A protein surface that mixes charged side chains with small, nonpolar ones poses a double problem. A binder has to cover the nonpolar patches closely, yet any charge or backbone group it buries needs a partner to replace the water it loses. Here that surface belongs to a DUF6471 domain-containing protein from Phyllobacteriaceae, and the binder is an antibody Fv. All structures and outcomes are computed, not measured by experiment.

Target: MATRKDNPVNVEYETRAKNLLKGELKRKGVTYAQLAEKLAAMDIHETERNLNNKISRGGFSAAFLLQCLNAIGSENLHLR

Starting design: VH: DVQLQESGPGLVKPSQSLSLTCTVTGYSILSLYLQNWIRQFPGNELEWMGYIFFNGQTSYNPSLKSRISITRDTSKNQFFLQLNPVTTEDTATYYCARLNFDTLSFDYWGQGTLVTVSA VL: DIKMTQSPSLMSASPGEKVTMTCSASSSLLSVYWYQQKPRSSPKPWIYLTSSLASGVPARFSGSGSGTSYSLTISSMEAEDAATYYCQQNSGSPKTFGAGTKLEIK

In silico complex, binder last:
């Protein structure tokens, strides 16, 4: 996947996506290790290290975001 | 109270289709759980067969993938197993079970229904 | 498939004895799950996420382990603990169970 490092709007949205997902994980009290367990139960096999890397970069797909939100039981996101 | 209950024929002939129903009360199959089929062979070995998720997504044990289908009727709060064709090696007690995303365990099981595959 | 190997397949214990049974996996697991089954009954969740007791499970039970090696321990055997115990994993696809350890009271 090509990076868009030279577009500051893309970087800002990657940061927003990161903070949004990390915020939901914190609110639900779910660690990356626990998230890996929940995802594995629904056949999404990610290592804790890969989850950490992917989430920290914020460039993850909308599909990955939905999988994580489903796995932790989040039904609502607050974009503001 | 949460309850899962299996129903269907207890005797099936080889080469035919096995069809079972799981009737769910006490929660919705549209809730965030996996609805699973698990069987136990006469030697007590347990085999996970597959699940259907709240969104209709299925996952199957590769050992069964050409023969298994899991479907649902959300209006009746039921999900179904079809295994076709069957052999005598499919003789087992069939359970439906719910996987809980907080504990990641099968927290509720039906009582099980014995299916004998015999000529 | 991740193979789950339980040992021993059969064991006996007197009341008050410490019981330990093991579950090993062919690949590293994130966690293990334990179920208790008595004759003519469906399995019951017993220990989840390796070490957490399911609702209603007596405090004499404990679970431990990591990687490929896990165990279930009963600190002091009671007659009601006689049952078959299965370990199970969600870390790989398909989900798999061990063959069980049958625990009898002497």
């Amino acid at each position: 996947m090509a990076t868009r490092k030279d577009n500051p709007v893309n970087v800002e949205y990657e940061t927003r996506a990161k903070n949004l997902l990390k915020g939901e994980l914190k609110r639900k009290g779910v660690t990356y290790a626990q998230l890996a367990e929940k995802l594995a139960a629904m056949d999404i096999h990610e290592t804790e290290r890969n989850l950490n890397n992917k989430i920290s970069r914020g460039g993850f797909s909308a599909a990955f975001l939905l999988q994580c939100l489903n796995a932790i039981g989040s039904e609502n996101l607050h974009l503001r | 109270d949460v309850q899962l209950q299996e129903s269907g024929p207890g005797l099936v002939k080889p080469s035919q289709s096995l069809s079972l129903t799981c009737t769910v009360t006490g929660y919705s199959i549209l809730s965030l759980y996996l609805q699973n089929w698990i069987r136990q062979f006469p030697g007590n070995e347990l085999e996970w067969m597959g699940y259907i998720f709240f969104n209709g997504q299925t996952s199957y044990n590769p050992s069964l993938k050409s023969r298994i289908s899991i479907t649902r009727d959300t209006s009746k709060n039921q999900f179904f197993l079809q295994l076709n064709p069957v052999t005598t090696e499919d003789t087992a007690t069939y359970y439906c079970a719910r996987l809980n995303f907080d504990t990641l365990s099968f927290d509720y099981w039906g009582q099980g229904t014995l299916v004998t595959v015999s000529a | 498939d991740i193979k789950m190997t339980q040992s021993p397949s059969l064991m006996s214990a007197s009341p008050g004895e410490k019981v330990t049974m093991t579950c090993s996996a062919s690949s590293s697991l994130l966690s293990v799950y334990w179920y208790q089954q008595k004759p003519r009954s469906s399995p019951k969740p017993w220990i989840y996420l390796t070490s957490s007791l399911a609702s209603g499970v007596p405090a004499r039970f404990s679970g431990s382990g990591s990687g490929t090696s896990y165990s279930l321990t009963i600190s002091s055997m009671e007659a009601e603990d006689a049952a078959t115990y299965y370990c199970q994993q969600n870390s790989g696809s398909p989900k798999t169970f061990g063959a069980g350890t049958k625990l009898e009271i002497k």

Numbering is sequential along each chain and follows no antibody scheme. Binder residues are marked VH or VL.

In the starting model, VH Y51, VH S59 and VL S93 hydrogen-bond to target D43, and VL S31 and Y33 to target E37. VH Y51, VH F101 and VL K95 also form hydrogen bonds, to the target's M42 backbone, K38 and A41 backbone respectively. Phenylalanines and leucines supply much of the packing.

True or false: compared with the starting design, VL L30I+K95N changes predicted binding very little.

Prediction: False; binding deteriorates sharply. VL I30 keeps the leucine's contacts with target A36 and E37 and adds A33. VL N95, however, loses the lysine's hydrogen bond to the target A41 backbone, and VL S91 loses its bond to target H45. Asparagine may be too short to reach, though this variant cannot separate the two substitutions.

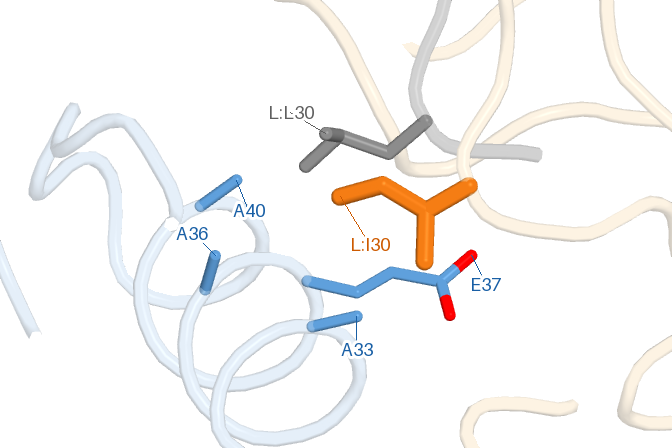
VL L30I beside target A33, A36, E37 and A40, with the old side chain gray, the new one orange and target residues blue. These views use one predicted model apiece and draw its polar contacts as dashes; the text goes by what most predictions agree on, which may be fewer bonds.

Should the VH S31G variant bind worse in the model than the starting design?

Prediction: No, it should bind better, and it becomes the best design so far. Neither serine nor glycine at this CDR-H1 position holds a contact with the target, but neighboring VH L32 now rests against target G73. Glycine may let the loop settle closer.

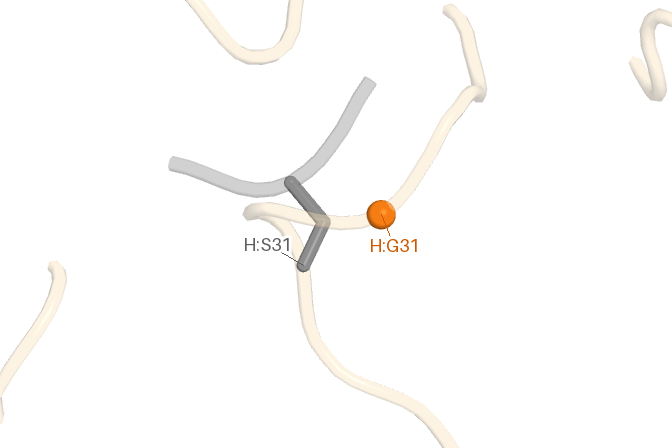
VH S31G, with no target residue near enough to draw.

Should I expect adding VH N55G to boost binding?

Prediction: No, expect a steep decline. The CDR-H2 asparagine only grazes target N70, and glycine makes no lasting contact. Elsewhere, VH F101 loses its packing against target K38, while VL N90 gains contact with target A41. These small shifts do not explain so large a loss.

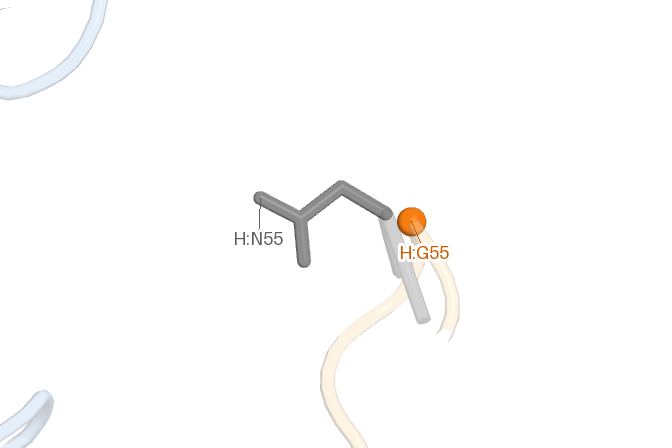
VH N55G, with the old binder laid onto the new pose and no target residue near enough to draw.

Can you tell me whether VL L30F damages the interface?

Prediction: No, binding likely holds at about the same level. In the best design so far, this CDR-L1 leucine lies against target E37, whereas the broader ring also covers A36 and A40. The extra coverage brings no clear gain, and leucine stays.

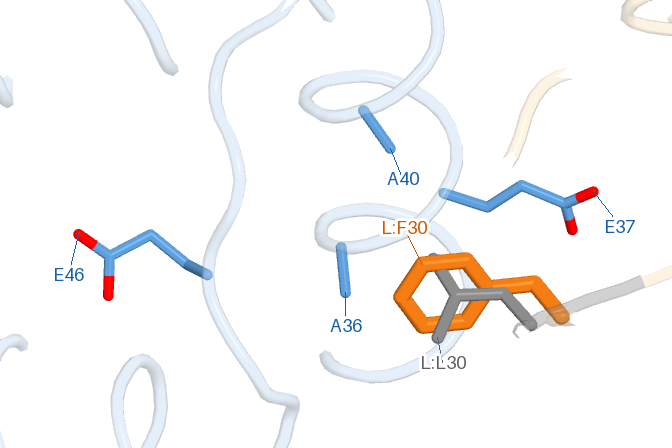
VL L30F beside target A36, E37, A40 and E46.

True or false: next to the best design so far, VH F101L+L104A makes little difference to modelled binding.

Prediction: True. In CDR-H3, VH L101 keeps the contacts with target K38 and M42 but loses A71, and VH A104 gives up the packing against target E37 and K38. VH Y51 and VL S93 also lose hydrogen bonds to target D43. In possible compensation, VH L34 and L99 meet target A41, and VH D102 forms a salt bridge with target K38. The variant is not kept.

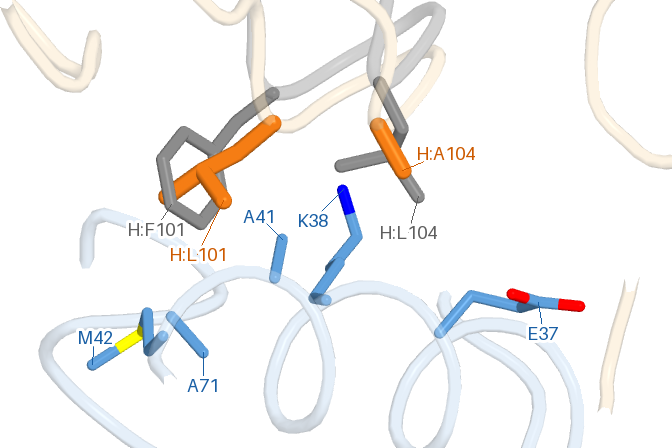
VH F101L+L104A beside target E37, K38, A41, M42 and A71.

Is VL K95N alone expected to bind worse than the best design so far?

Prediction: Yes, far worse. With the CDR-L3 lysine that bonds to the target A41 backbone replaced, the binder cannot be placed reliably on the target. This suggests that the same substitution drove the earlier loss with VL L30I+K95N.

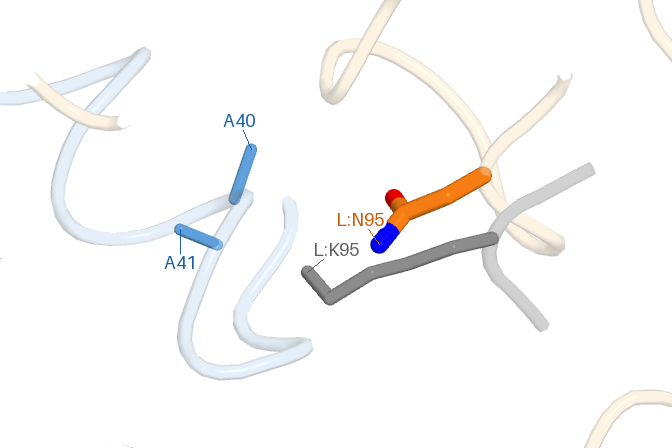
VL K95N beside target A40 and A41.

Should I expect a boost from VL K95W?

Prediction: No, expect a large decline. Again no trustworthy arrangement of the complex emerges, so the new contacts are unknown. Since neither a short amide nor a bulky ring stands in for lysine, its long, flexible reach to a backbone carbonyl probably matters.

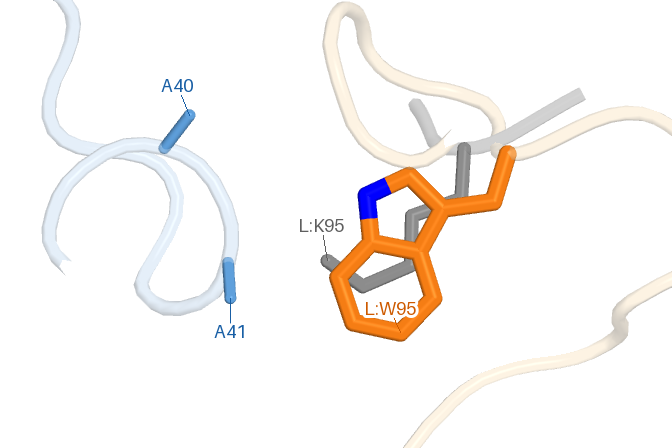
VL K95W beside target A40 and A41.

Does VH F101W + VL Y33H+L49D+S93D damage the interface?

Prediction: Yes, binding likely suffers badly. The original VH F101 lies against target K38, M42 and A71, VL Y33 and L49 contact target E37, and VL S93 bonds to target D43. The new complex is too uncertain to read. Aspartates facing two acidic target residues could be repelled, but no substitution can be singled out.

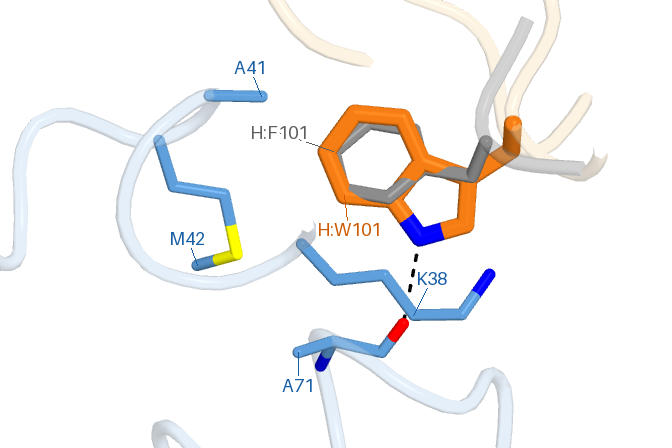
VH F101W beside target K38, A41, M42 and A71.

True or false: VH N55L+L104Q + VL S31N+S93H leaves predicted binding close to that of the best design so far.

Prediction: False; binding deteriorates. Each new residue keeps its predecessor's partners: VH L55 brushes target N70, VH Q104 lies along target E37 and K38, and VL N31 and H93 bond to target E37 and D43 respectively, with added packing. The contacts leave the decline unexplained.

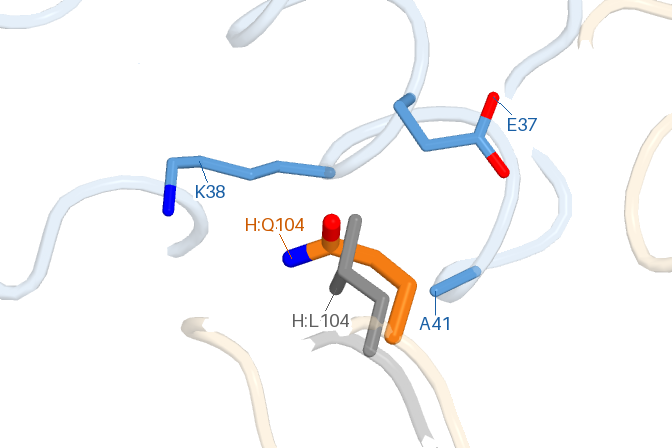
VH L104Q beside target E37, K38 and A41.

Would you expect VH Y33F+N55F + VL L30F+V32N to bind worse than the best design so far?

Prediction: No, it should bind better, and all four substitutions are carried forward. VL F30 again spreads over target A36, E37 and A40. Like the residues they replace, VH F55 only skims target N70, and VH F33 and VL N32 have no stable target contact. Nearby, VH L32 gains target N70 and E75, and VH F53 gains target N70. Since VL L30F alone changes little, the gain probably needs at least one of the others, perhaps to reshape the loops.

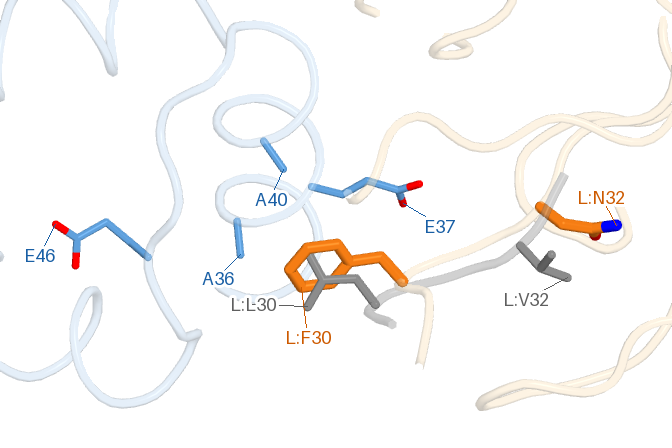
VL L30F+V32N beside target A36, E37, A40 and E46.

Should I expect VH F54Y+F101L to strengthen binding?

Prediction: No, expect little change. VH Y54 adds a hydrogen bond to target N70 but loses the phenylalanine's contact with E75. VH L101 retains its backbone bond to target K38 and its packing against M42, while shedding packing against K38 and A71. Gains and losses may cancel, and neither substitution is kept.

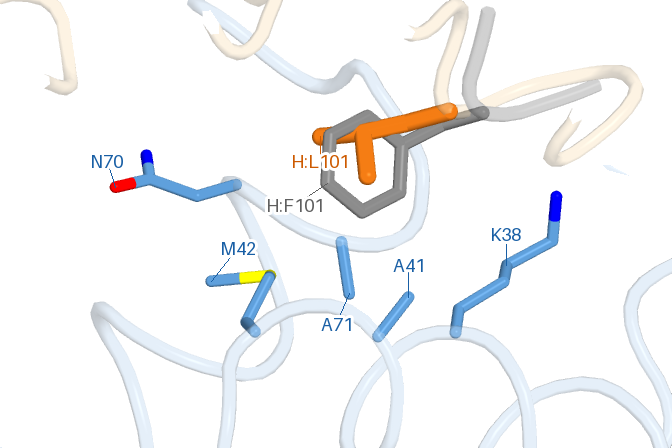
VH F101L beside target K38, A41, M42, N70 and A71.

Could you say whether VH F101V+L104E harms the interface?

Prediction: Yes, binding likely suffers. VH V101 keeps the backbone bond to target K38 but loses all of the ring's packing, including against M42, which leucine still reaches. VH E104 adds a salt bridge with target K38, yet sits close to the like charge of E37. Lost packing and repulsion may both contribute.

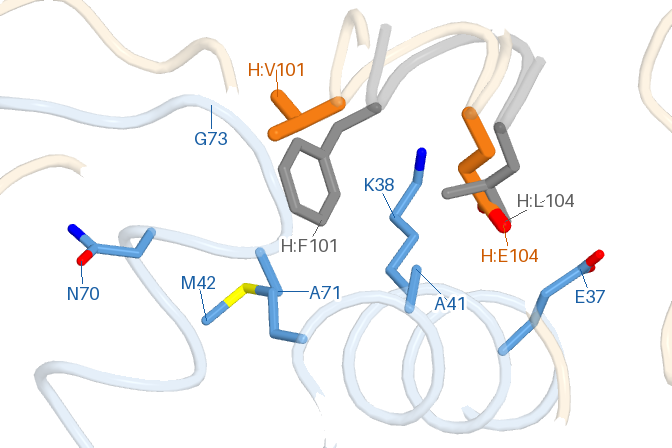
VH F101V+L104E with target residues including E37, K38, M42 and A71.

True or false: relative to the best design so far, VH L99F + VL Y33F hardly alters computed binding.

Prediction: False; binding improves, and both substitutions are kept. VH L99 has no steady partner on the target, whereas phenylalanine reaches target A41, whose methyl group suits a nonpolar ring. VL F33 gives up the tyrosine's hydrogen bond to target E37, so that bond appears dispensable here. The new packing is a plausible cause, but neither substitution is tested alone.

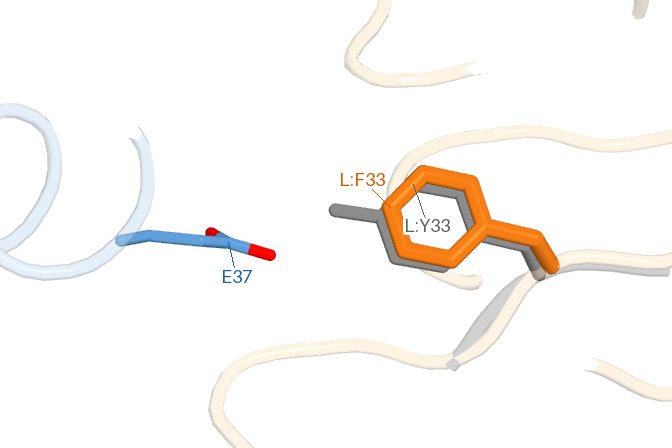
VL Y33F beside target E37.

Is the VH Y51H variant predicted to bind worse than the best design so far?

Prediction: Yes, much worse. This CDR-H2 tyrosine hydrogen-bonds to the target M42 backbone and to D43, and also leans against D43. Histidine makes only a glancing contact with target A41. Although it can form hydrogen bonds, it is probably too short to reach the partners of the tyrosine hydroxyl.

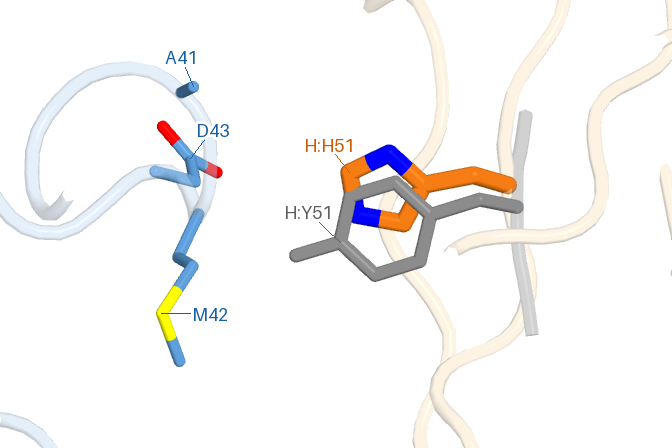
VH Y51H beside target A41, M42 and D43.

Should I expect tighter binding from VH L104Y + VL F30H?

Prediction: No, expect a marked decline. VH Y104 lies against target E37 and K38 as leucine does, but VL H30 retains only target E37, leaving A36 and A40. VL S93 also loses a hydrogen bond to target H45, and VH F54 parts from target N70. Leucine at VL 30 does well enough with similarly narrow coverage, so histidine's polarity or tyrosine's bulk may matter more than the uncovered alanines.

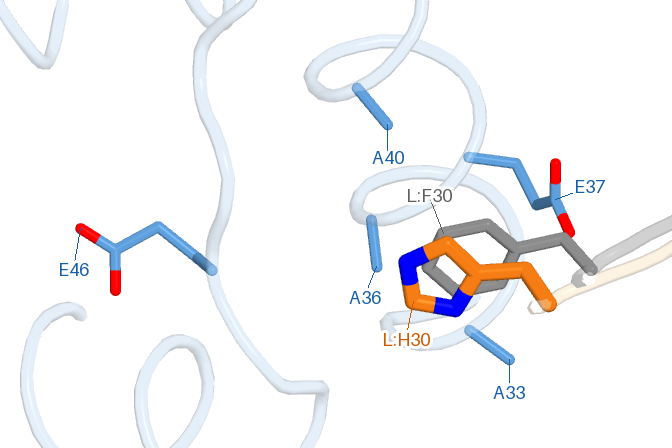
VL F30H beside target A33, A36, E37, A40 and E46.

Would VH L34F+F53N + VL S31K+F33E damage the interface?

Prediction: Yes, binding likely suffers greatly. VH F34 reaches target M42, and VL K31 trades the serine's hydrogen bonds to target E37 for a salt bridge. However, VH N53 loses the ring's contact with target N70, as does neighboring VH F54. VL E33 replaces a ring that brushes target E37 with a charge that finds no target partner. These costs may outweigh the new contacts.

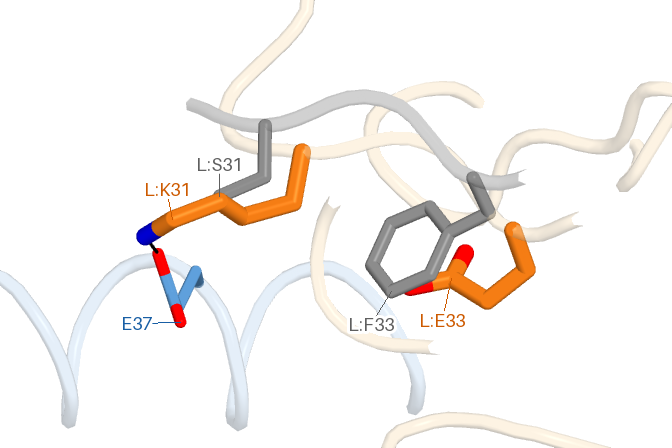
VL S31K+F33E beside target E37.

True or false: compared with the best design so far, VH F53H changes predicted binding very little.

Prediction: False; binding weakens. Phenylalanine sits against target N70, while histidine only grazes M42 and N70. VL S31 also loses its backbone bond to target E37. This position seems to prefer a larger, nonpolar ring, consistent with the variant containing VH F53N.

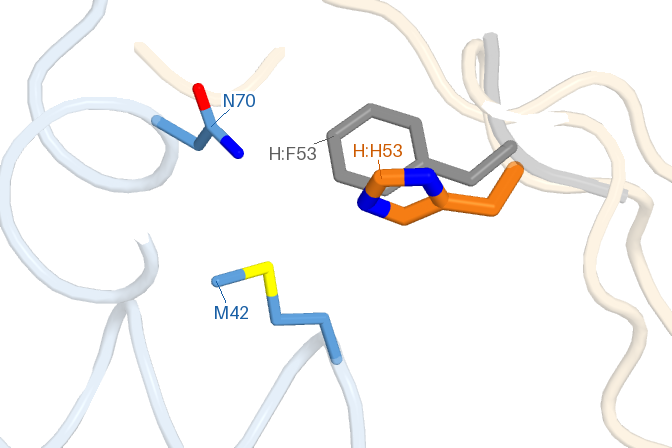
VH F53H beside target M42 and N70.

The best design overall carries VH S31G+Y33F+N55F+L99F + VL L30F+V32N+Y33F. It is predicted to bind far better than the start, and its interface is modelled with confidence.

Final design: VH: DVQLQESGPGLVKPSQSLSLTCTVTGYSILGLFLQNWIRQFPGNELEWMGYIFFFGQTSYNPSLKSRISITRDTSKNQFFLQLNPVTTEDTATYYCARFNFDTLSFDYWGQGTLVTVSA VL: DIKMTQSPSLMSASPGEKVTMTCSASSSLFSNFWYQQKPRSSPKPWIYLTSSLASGVPARFSGSGSGTSYSLTISSMEAEDAATYYCQQNSGSPKTFGAGTKLEIK

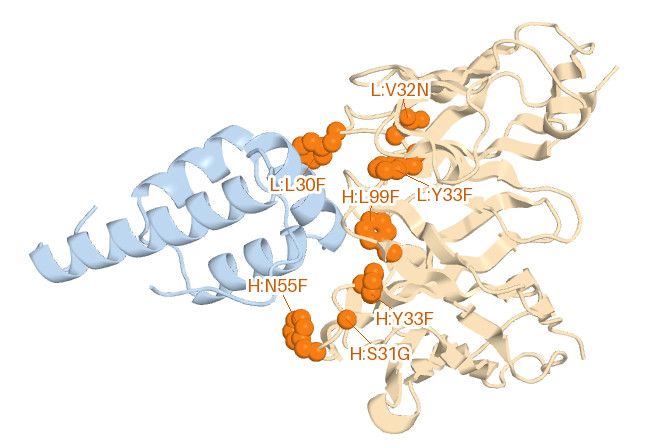
The whole final complex, with the target pale blue, the binder pale orange and side chains that differ from the start as orange spheres.

For this target, the predictions favor side chains long enough to hydrogen-bond to the stretch from A41 to D43: lysine at VL 95 and tyrosine at VH 51. Serines at VH 59 and VL 93 support them at target D43, and another at VL 31 engages target E37.

Around these, the predictions favor nonpolar packing, with VH F53 against target N70 and VH L32, next to a glycine at VH 31, against target N70, G73 and E75. Combined substitutions give less direct support to phenylalanine at VH 99 over target A41, phenylalanine or leucine at VH 101 against target M42, and a nonpolar residue at VH 104. Either leucine or phenylalanine serves at VL 30.

They argue against glycine at VH 55, polar replacements at VH 53 and, more tentatively, acidic side chains near target E37 or D43. An extra salt bridge or a wider contact does not by itself ensure better predicted binding.